Student: The target is the divalent-cation tolerance protein CutA from Planctomycetota: MIRLFMVSHPVENADKLARSLVSKSLAACVHILPKGTSVYSWNGNLCEEEEVLLLVKTAAEPNLLTSEILEAHPHDCPEIIGLDISTGHQDYLDWILKSTKGTP

The starting binder is this nanobody: QVQLQESGGGLVQPGGSLRLSCTASESISSLDIVGWYRQISGKERELVARILTRSGATDYSDSVKGRFTITRDNTKNTVYLQMNSLKRGDTAVYYCNANSLKDRELLNIWGQGTQVTVSS

Predicted structure:
């Protein structure tokens, strides 16, 4: 199954996480979006936090990918959301598969 | 320089079991991910199973799920592949691989391989 994972991360060291995932064949590509603001409610308080969103394209097993992100991520409960990719350019999808399920 | 040594290959009948070992010359906890790959004659190497050395999270190819189990023993610097219910199609050279990223330098290490033959 080929998925897009959306991972929120502090601006600092987001590039380090992205490089690590690609170099370990846990992601084919990680696109780091420009800094944005997350707004949410936590323990009755309105919270606002500057961070970046990482778009992680992968066919790696979700639990394997999530475990690596959790080990590297500075937060206790980081945003990690996976979406199944139902359609796309087949050559690109095949490249994701080979990059993350093939030989490193 | 880290080196990987595979052992445990051999000849086995269909339905049999083998356990492969991959021993690192240094601590495996300093490596990020260790895996078993195989090369079936005439084909490219393919993933069999891999394990994150620190968390223990695992990934398996579909062809081996439920039959093979990857584990690690950090105190022995060894990663194991327990292969049960072996089939003729599992005949291959099995290679251990370790990956790590340290200060932007990719470490990618392969063992020499160990032959597994499932005879009919």
């Amino acid at each position: 199954m080929i998925r897009l994972f959306m991972v929120s991360h502090p601006v600092e060291n987001a590039d380090k996480l992205a490089r690590s995932l690609v170099s370990k064949s846990l992601a084919a590509c990680v696109h780091i979006l420009p800094k944005g603001t997350s707004v949410y409610s936590w323990n009755g308080n309105l919270c606002e936090e500057e961070e970046v969103l990482l778009l992680v394209k992968t066919a790696a097993e979700p639990n394997l990918l999530t475990s690596e992100i959790l080990e590297a991520h500075p937060h206790d409960c980081p945003e990690i959301i996976g979406l199944d990719i139902s359609t796309g350019h087949q050559d690109y999808l095949d490249w994701i598969l080979k990059s993350t399920k093939g030989t490193p | 320089q880290v080196q990987l040594q595979e052992s445990g290959g051999g000849l086995v009948q269909p339905g049999g079991s083998l356990r492969l070992s991959c021993t690192a010359s240094e601590s495996i906890s300093s490596l990020d991910i260790v895996g078993w790959y195989r090369q079936i004659s005439g084909k490219e190497r393919e993933l069999v199973a891999r394990i994150l050395t620190r968390s223990g999270a695992t990934d398996y190819s579909d062809s081996v799920k439920g039959r093979f189990t990857i584990t690690r023993d950090n105190t022995k610097n060894t990663v194991y592949l327990q292969m049960n219910s072996l089939k003729r199609g599992d005949t291959a050279v099995y290679y251990c691989n370790a990956n790590s990223l340290k200060d932007r330098e990719l470490l990618n290490i392969w063992g020499q391989g160990t032959q597994v033959t499932v005879s009919s």

How does it sit on the target?

Tutor: Every structure and every effect on binding here is computed by a predictive model, not measured. Numbering is sequential along each chain, with no antibody scheme.

The binder's CDR1 lies against target K24. In CDR2, R50 hydrogen-bonds to the target's backbone, several side chains surround target L64, and R54 and D59 form salt bridges with target E71 and K101, respectively. CDR3 covers the helix bearing target R19 and S23, while framework residues Y37, R45 and W110 meet the target's tail, T103 and P104.

Student: Binder D59 rests against target E61 and L64, besides pairing with target K101. What does D59R do?

Tutor: That design ranks far lower than the start, and the model cannot place it with confidence. Arginine might look attractive beside the acidic target E61, but it also puts a positive charge by target K101. The existing salt bridge probably matters more.

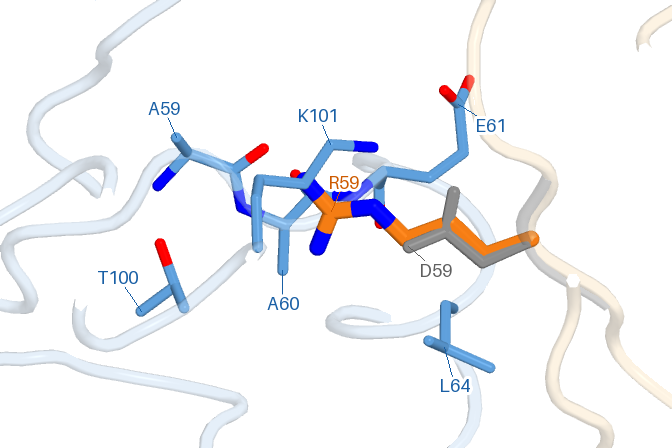
D59R laid onto the earlier pose near target E61, L64 and K101, with the old side chain gray, the new one orange and target residues blue. Throughout, dashed lines are the polar contacts of just the one model drawn; the text counts only contacts that most of the models share.

Student: In CDR3, N97 only grazes target P104. How does N97V fare?

Tutor: It is inferior to the start by the score, with no reliable binding arrangement. So faint a contact explains little, though a polar side chain here may help shape the base of the loop.

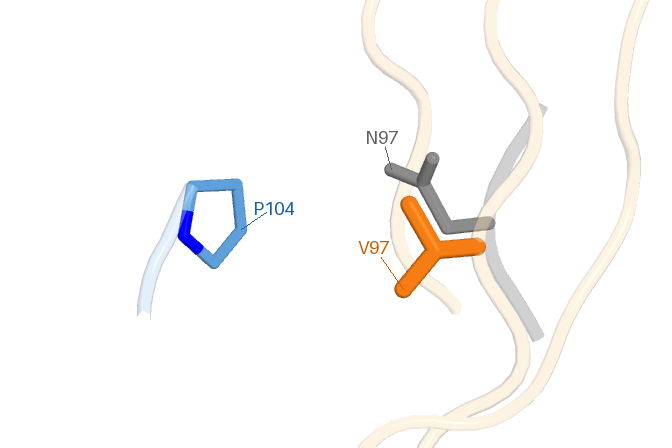
N97V beside target P104.

Student: What about T58L? That CDR2 threonine has only marginal contact with target E61 and L64.

Tutor: By the model, this design is much less likely to bind, and its placement is uncertain. The contacts don't account for the drop. Perhaps a branched, wholly nonpolar side chain disturbs this stretch of CDR2.

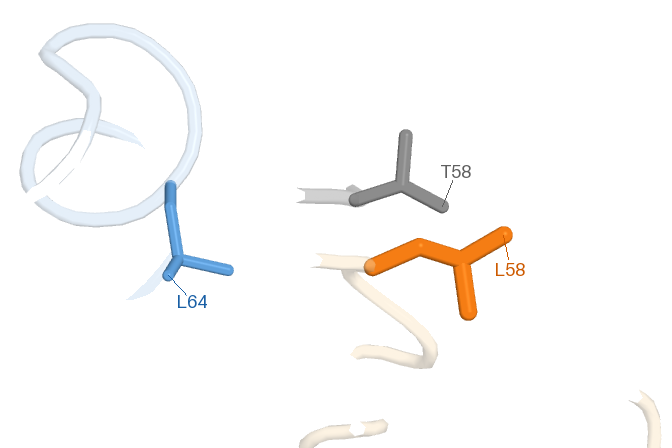
T58L with target L64.

Student: L106 in CDR3 leans on target S23. What happens with L106Y?

Tutor: It ranks higher and becomes the best design so far. Tyrosine still lies against target S23, while binder R54 loses its packing against target E71. A flat ring with a polar tip may suit this polar helix surface better than leucine does.

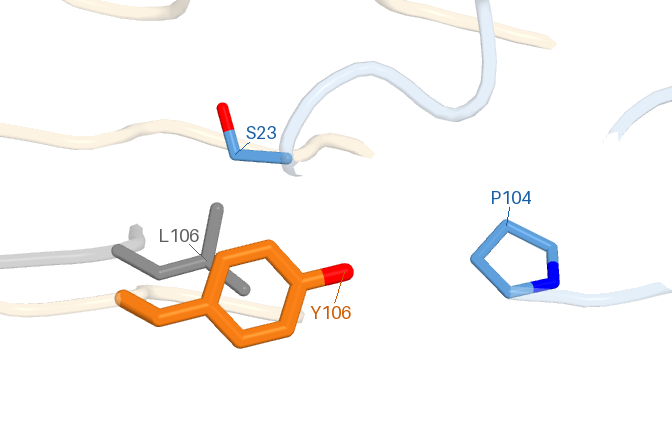
L106Y near target S23 and P104.

Student: With L106Y carried forward, binder N108 in CDR3 hydrogen-bonds to the backbone of target P104. And N108T?

Tutor: That ranks far below the best design so far. Threonine makes no lasting target contact, and binder Y37 and W110 both lose target T103. Salt bridges appear from binder D32 to target K24 and binder E44 to target K98, but do not compensate. Asparagine's longer reach probably helps hold the tail against the framework.

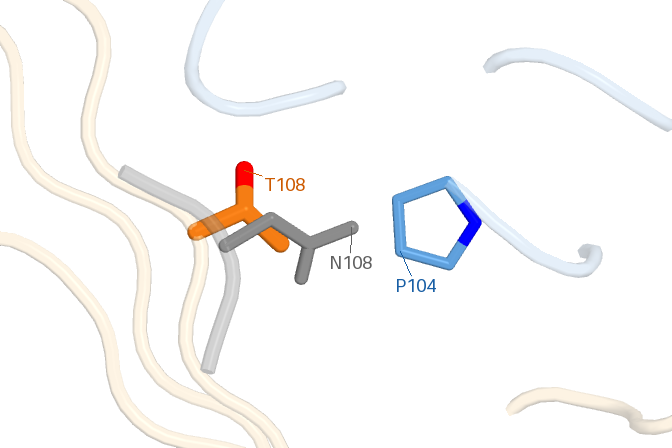
N108T next to target P104.

Student: Binder R104, in CDR3, sits near another positive charge, target R19. What comes of R104D?

Tutor: The ranking is essentially unchanged, so the mutation is not kept. Aspartate does replace the repulsion with a salt bridge to target R19. Such a pair may be worth little if water already screens the charges.

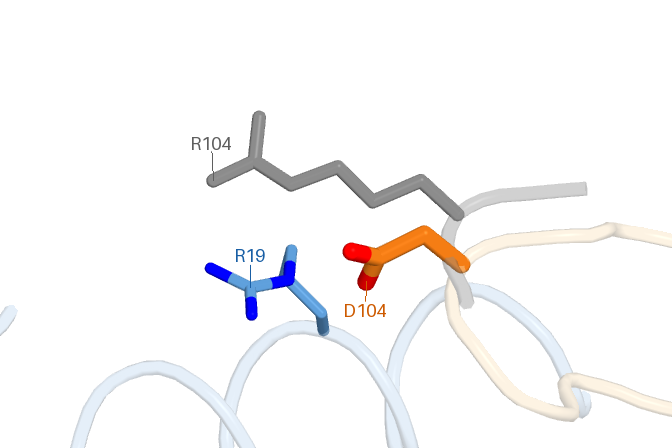
R104D and target R19.

Student: Suppose A57I and N108D come together. Binder A57, in CDR2, touches target L64, and binder N108 has its bond to target P104.

Tutor: The pair is far inferior by the score, and no dependable complex emerges. Isoleucine could crowd target L64, or aspartate could be repelled by the carboxylate that ends the target chain. Neither mutation can be blamed alone.

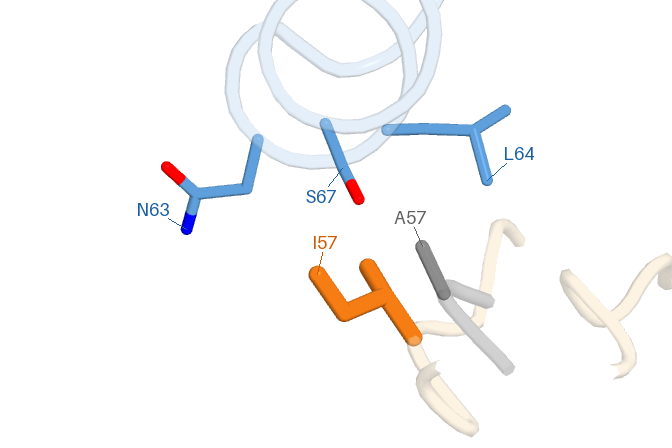
A57I near target N63, L64 and S67.

Student: Binder R50 hydrogen-bonds to the backbones of target S25 and T100 and lies against target L64. How does R50N compare?

Tutor: It ranks much lower, with no trustworthy placement. Arginine can link two parts of the target that are distant in sequence, and asparagine is probably too short to do so.

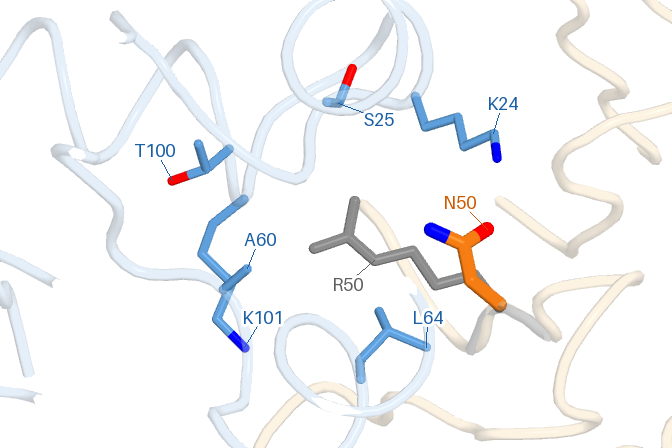
R50N laid onto the earlier pose among target S25, L64 and T100.

Student: What about R54K with T58M? Binder R54 pairs with target E71 close to the positive target K24, and binder T58 just brushes target L64.

Tutor: This design comes out about level, and neither mutation is retained. Lysine rests against target E71 without the salt bridge, methionine still hardly meets target L64, and binder K65 loses a salt bridge to target E61. Unbranched methionine may fit where leucine did not, although the two mutations could be offsetting each other.

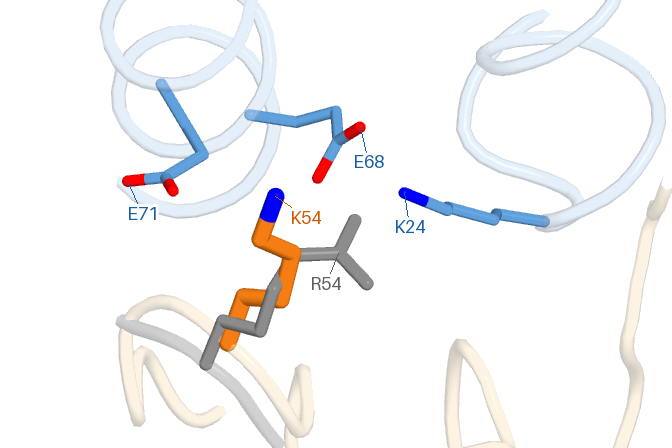
R54K with target K24, E68 and E71.

Student: In CDR3, L101 lies across target R19 and S23. Where does L101Y land?

Tutor: It is more likely to bind, by the model, and is now the best design so far. Tyrosine keeps both contacts and adds target S20, so its ring plausibly helps by covering more helix. Binder D32 gains a salt bridge to target K24 while nearing the acidic target E68. Binder L52 reaches target S67, and binder K65 loses its pairing with target E61.

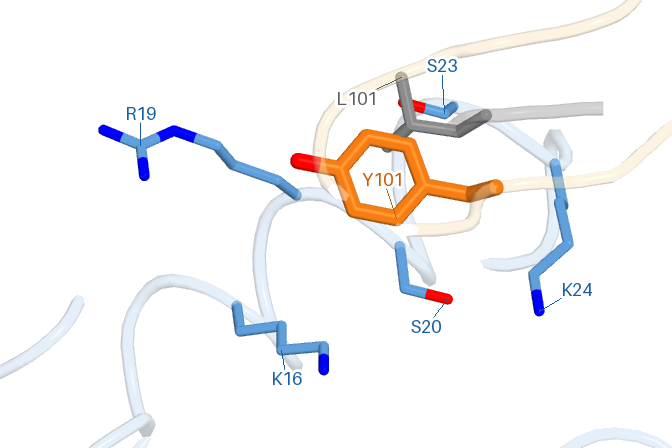
L101Y beside target R19, S20 and S23.

Student: Both tyrosines stay, then. Binder T58 only skims target E61 and L64. What does T58I do?

Tutor: It ranks far lower. Isoleucine touches those residues just as lightly, but binder N99 loses target K24 and P104, while binder I33 and L47 gain contacts with target L26 and K101, respectively. As with leucine, a branched hydrophobic side chain may act indirectly, shifting how the binder sits.

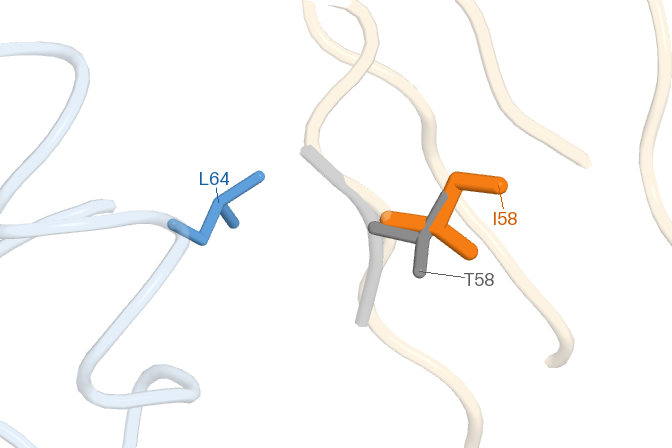
T58I next to target L64.

Student: Binder N99, in CDR3, touches both target K24 and P104. How about N99W?

Tutor: By the score it is greatly inferior, and the model finds no convincing way to seat it. Tryptophan is probably too bulky for the space between the target's helix and tail.

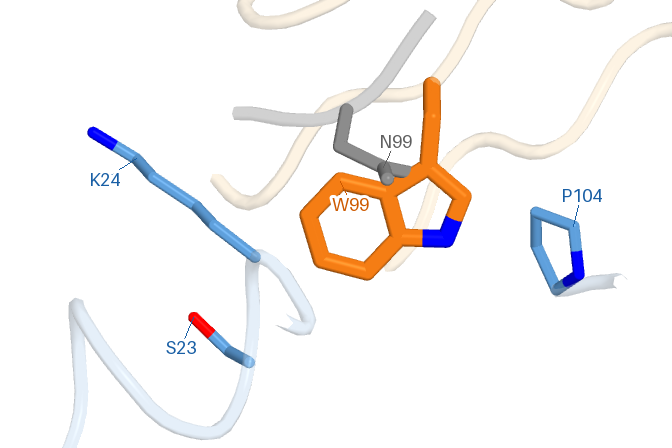
N99W among target S23, K24 and P104.

Student: And N99F, in that same spot between target K24 and P104?

Tutor: It ranks below the best design so far, though the fall is smaller than with tryptophan. Phenylalanine keeps both contacts and adds target S23, but binder Y106 loses a hydrogen bond to that serine's backbone, and binder L52 leaves target S67. The ring seems to fit at a neighbour's expense.

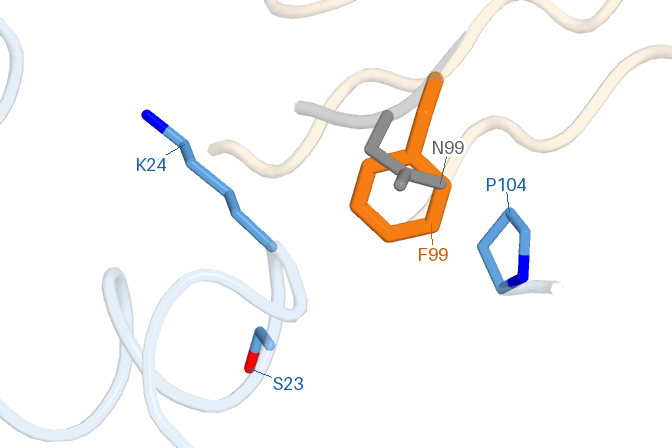
N99F with target S23, K24 and P104.

Student: What if D59R is combined with S100R? Binder D59 now bonds to the backbone of target E61, touches target L64 and pairs with target K101. In CDR3, S100 scarcely reaches target K24.

Tutor: The model rates this design far less likely to bind and cannot settle its position. D59R alone did similar damage in the starting design, so the charge reversal may be explanation enough. The effect of S100R remains unknown.

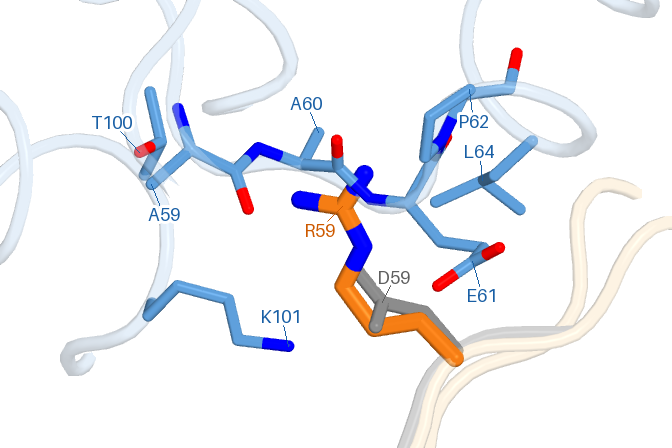
D59R laid onto the earlier pose beside target E61, L64 and K101.

Student: N99E puts an acid where the binder's asparagine meets target K24 and P104. What follows?

Tutor: A much lower rank, and no well-defined complex. Pairing with target K24 looks possible on paper, but glutamate is longer than asparagine and may also face the target's terminal carboxylate. All three replacements suggest that this site prefers something small and neutral.

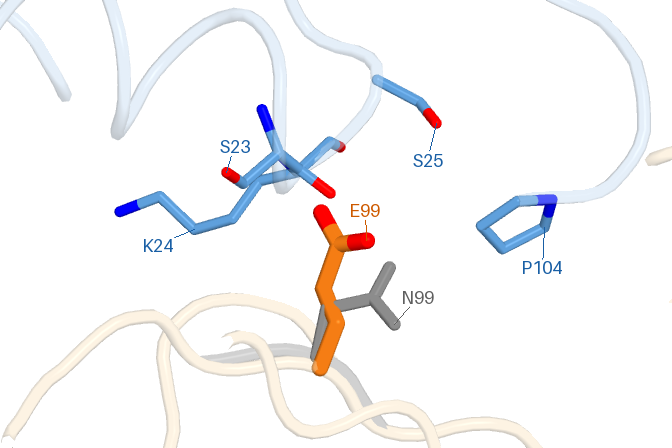
N99E laid onto the earlier pose near target K24 and P104.

Student: Consider L52G with R104D. In CDR2, L52 contacts target L64, S67 and E68, while binder R104 still sits near target R19.

Tutor: This design is superior by the score and becomes the best design so far. Glycine hardly touches target L64 and E68, and the aspartate now pairs with target K16. Binder I33 gains target L26 and E68, and binder Y37 gains target G102, though binder R45, D59 and N99 each give up some packing.

Removing leucine may let CDR1 settle closer. R104D alone was neutral, but that was before L101Y and with a different salt bridge, so the credit cannot be assigned to either mutation.

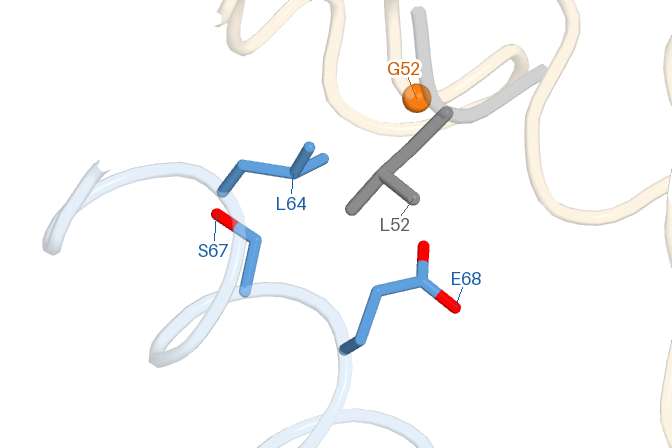
L52G beside target L64, S67 and E68.

Student: With both of those kept, binder R50 still links the backbones of target S25 and T100 and touches target L64. What does R50V give?

Tutor: A design that ranks lower. Valine cannot make those hydrogen bonds and only brushes target L64. New bonds from binder R45 to target T103 and binder Y101 to target R19 do not make up the difference. As R50N suggested, this site seems to need both length and hydrogen-bond donors.

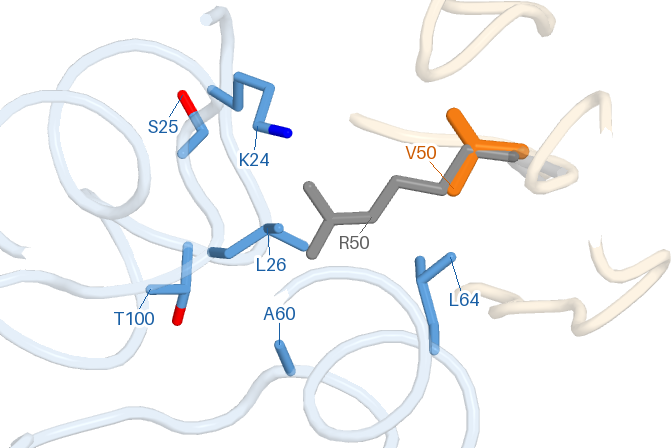
R50V among target S25, L64 and T100.

Student: Binder N97 has only its glancing contact with target P104. How does N97D do?

Tutor: It ranks about the same and is not adopted. Aspartate has no persistent target contact. Binder E44 and R45 gain packing against the tail, while binder Y37 loses some and binder L47 loses its backbone bond to target K101. Aspartate may be tolerated where valine was not because it preserves asparagine's shape and polarity.

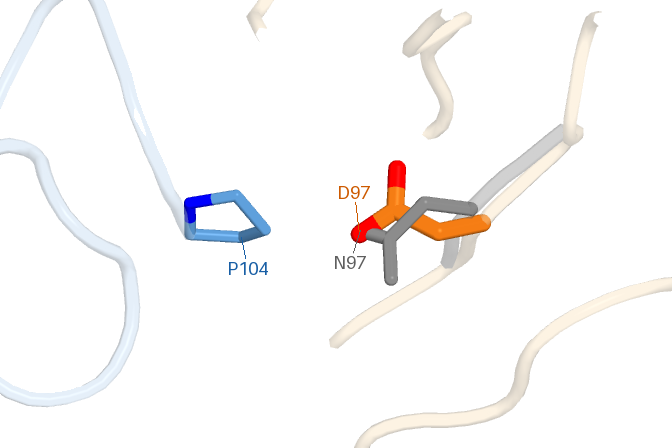
N97D near target P104.

Student: Which design is best overall?

Tutor: The one carrying L52G, L101Y, R104D and L106Y, which ranks far above the start and has a confidently predicted interface: QVQLQESGGGLVQPGGSLRLSCTASESISSLDIVGWYRQISGKERELVARIGTRSGATDYSDSVKGRFTITRDNTKNTVYLQMNSLKRGDTAVYYCNANSYKDDEYLNIWGQGTQVTVSS

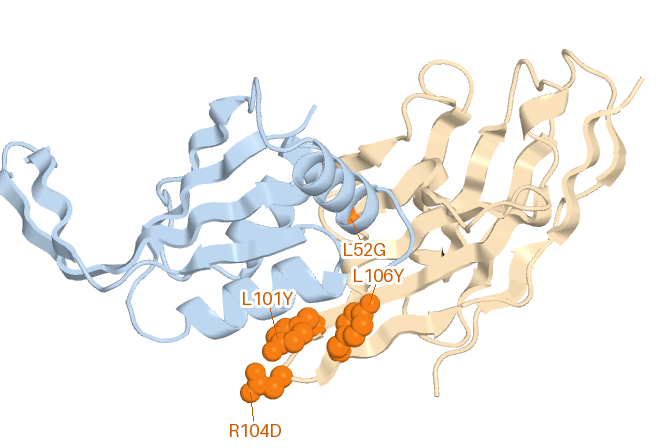
The whole final complex, with the target pale blue, the binder pale orange and the side chains that differ from the start as orange spheres.

Student: So what does this target want from a binder?

Tutor: The predictions favor keeping three polar anchors on the binder: R50 reaching the backbones of target S25 and T100, an acidic D59 facing target K101, and N108 at the tail, which framework Y37 and W110 also hold.

They favor tyrosines at binder positions 101 and 106, against the helix running from target R19 to K24, with binder D32, I33 and a compact, neutral N99 around target K24. Glycine at binder position 52 and aspartate at 104 are supported as a pair, and binder position 97 seems best kept small and polar.

They argue against shortening binder R50, making position 59 positive, putting bulk or an acid at 99, or placing branched hydrophobic residues at 58. An extra salt bridge alone need not improve predicted binding, and a residue that hardly meets the target is not necessarily free to change.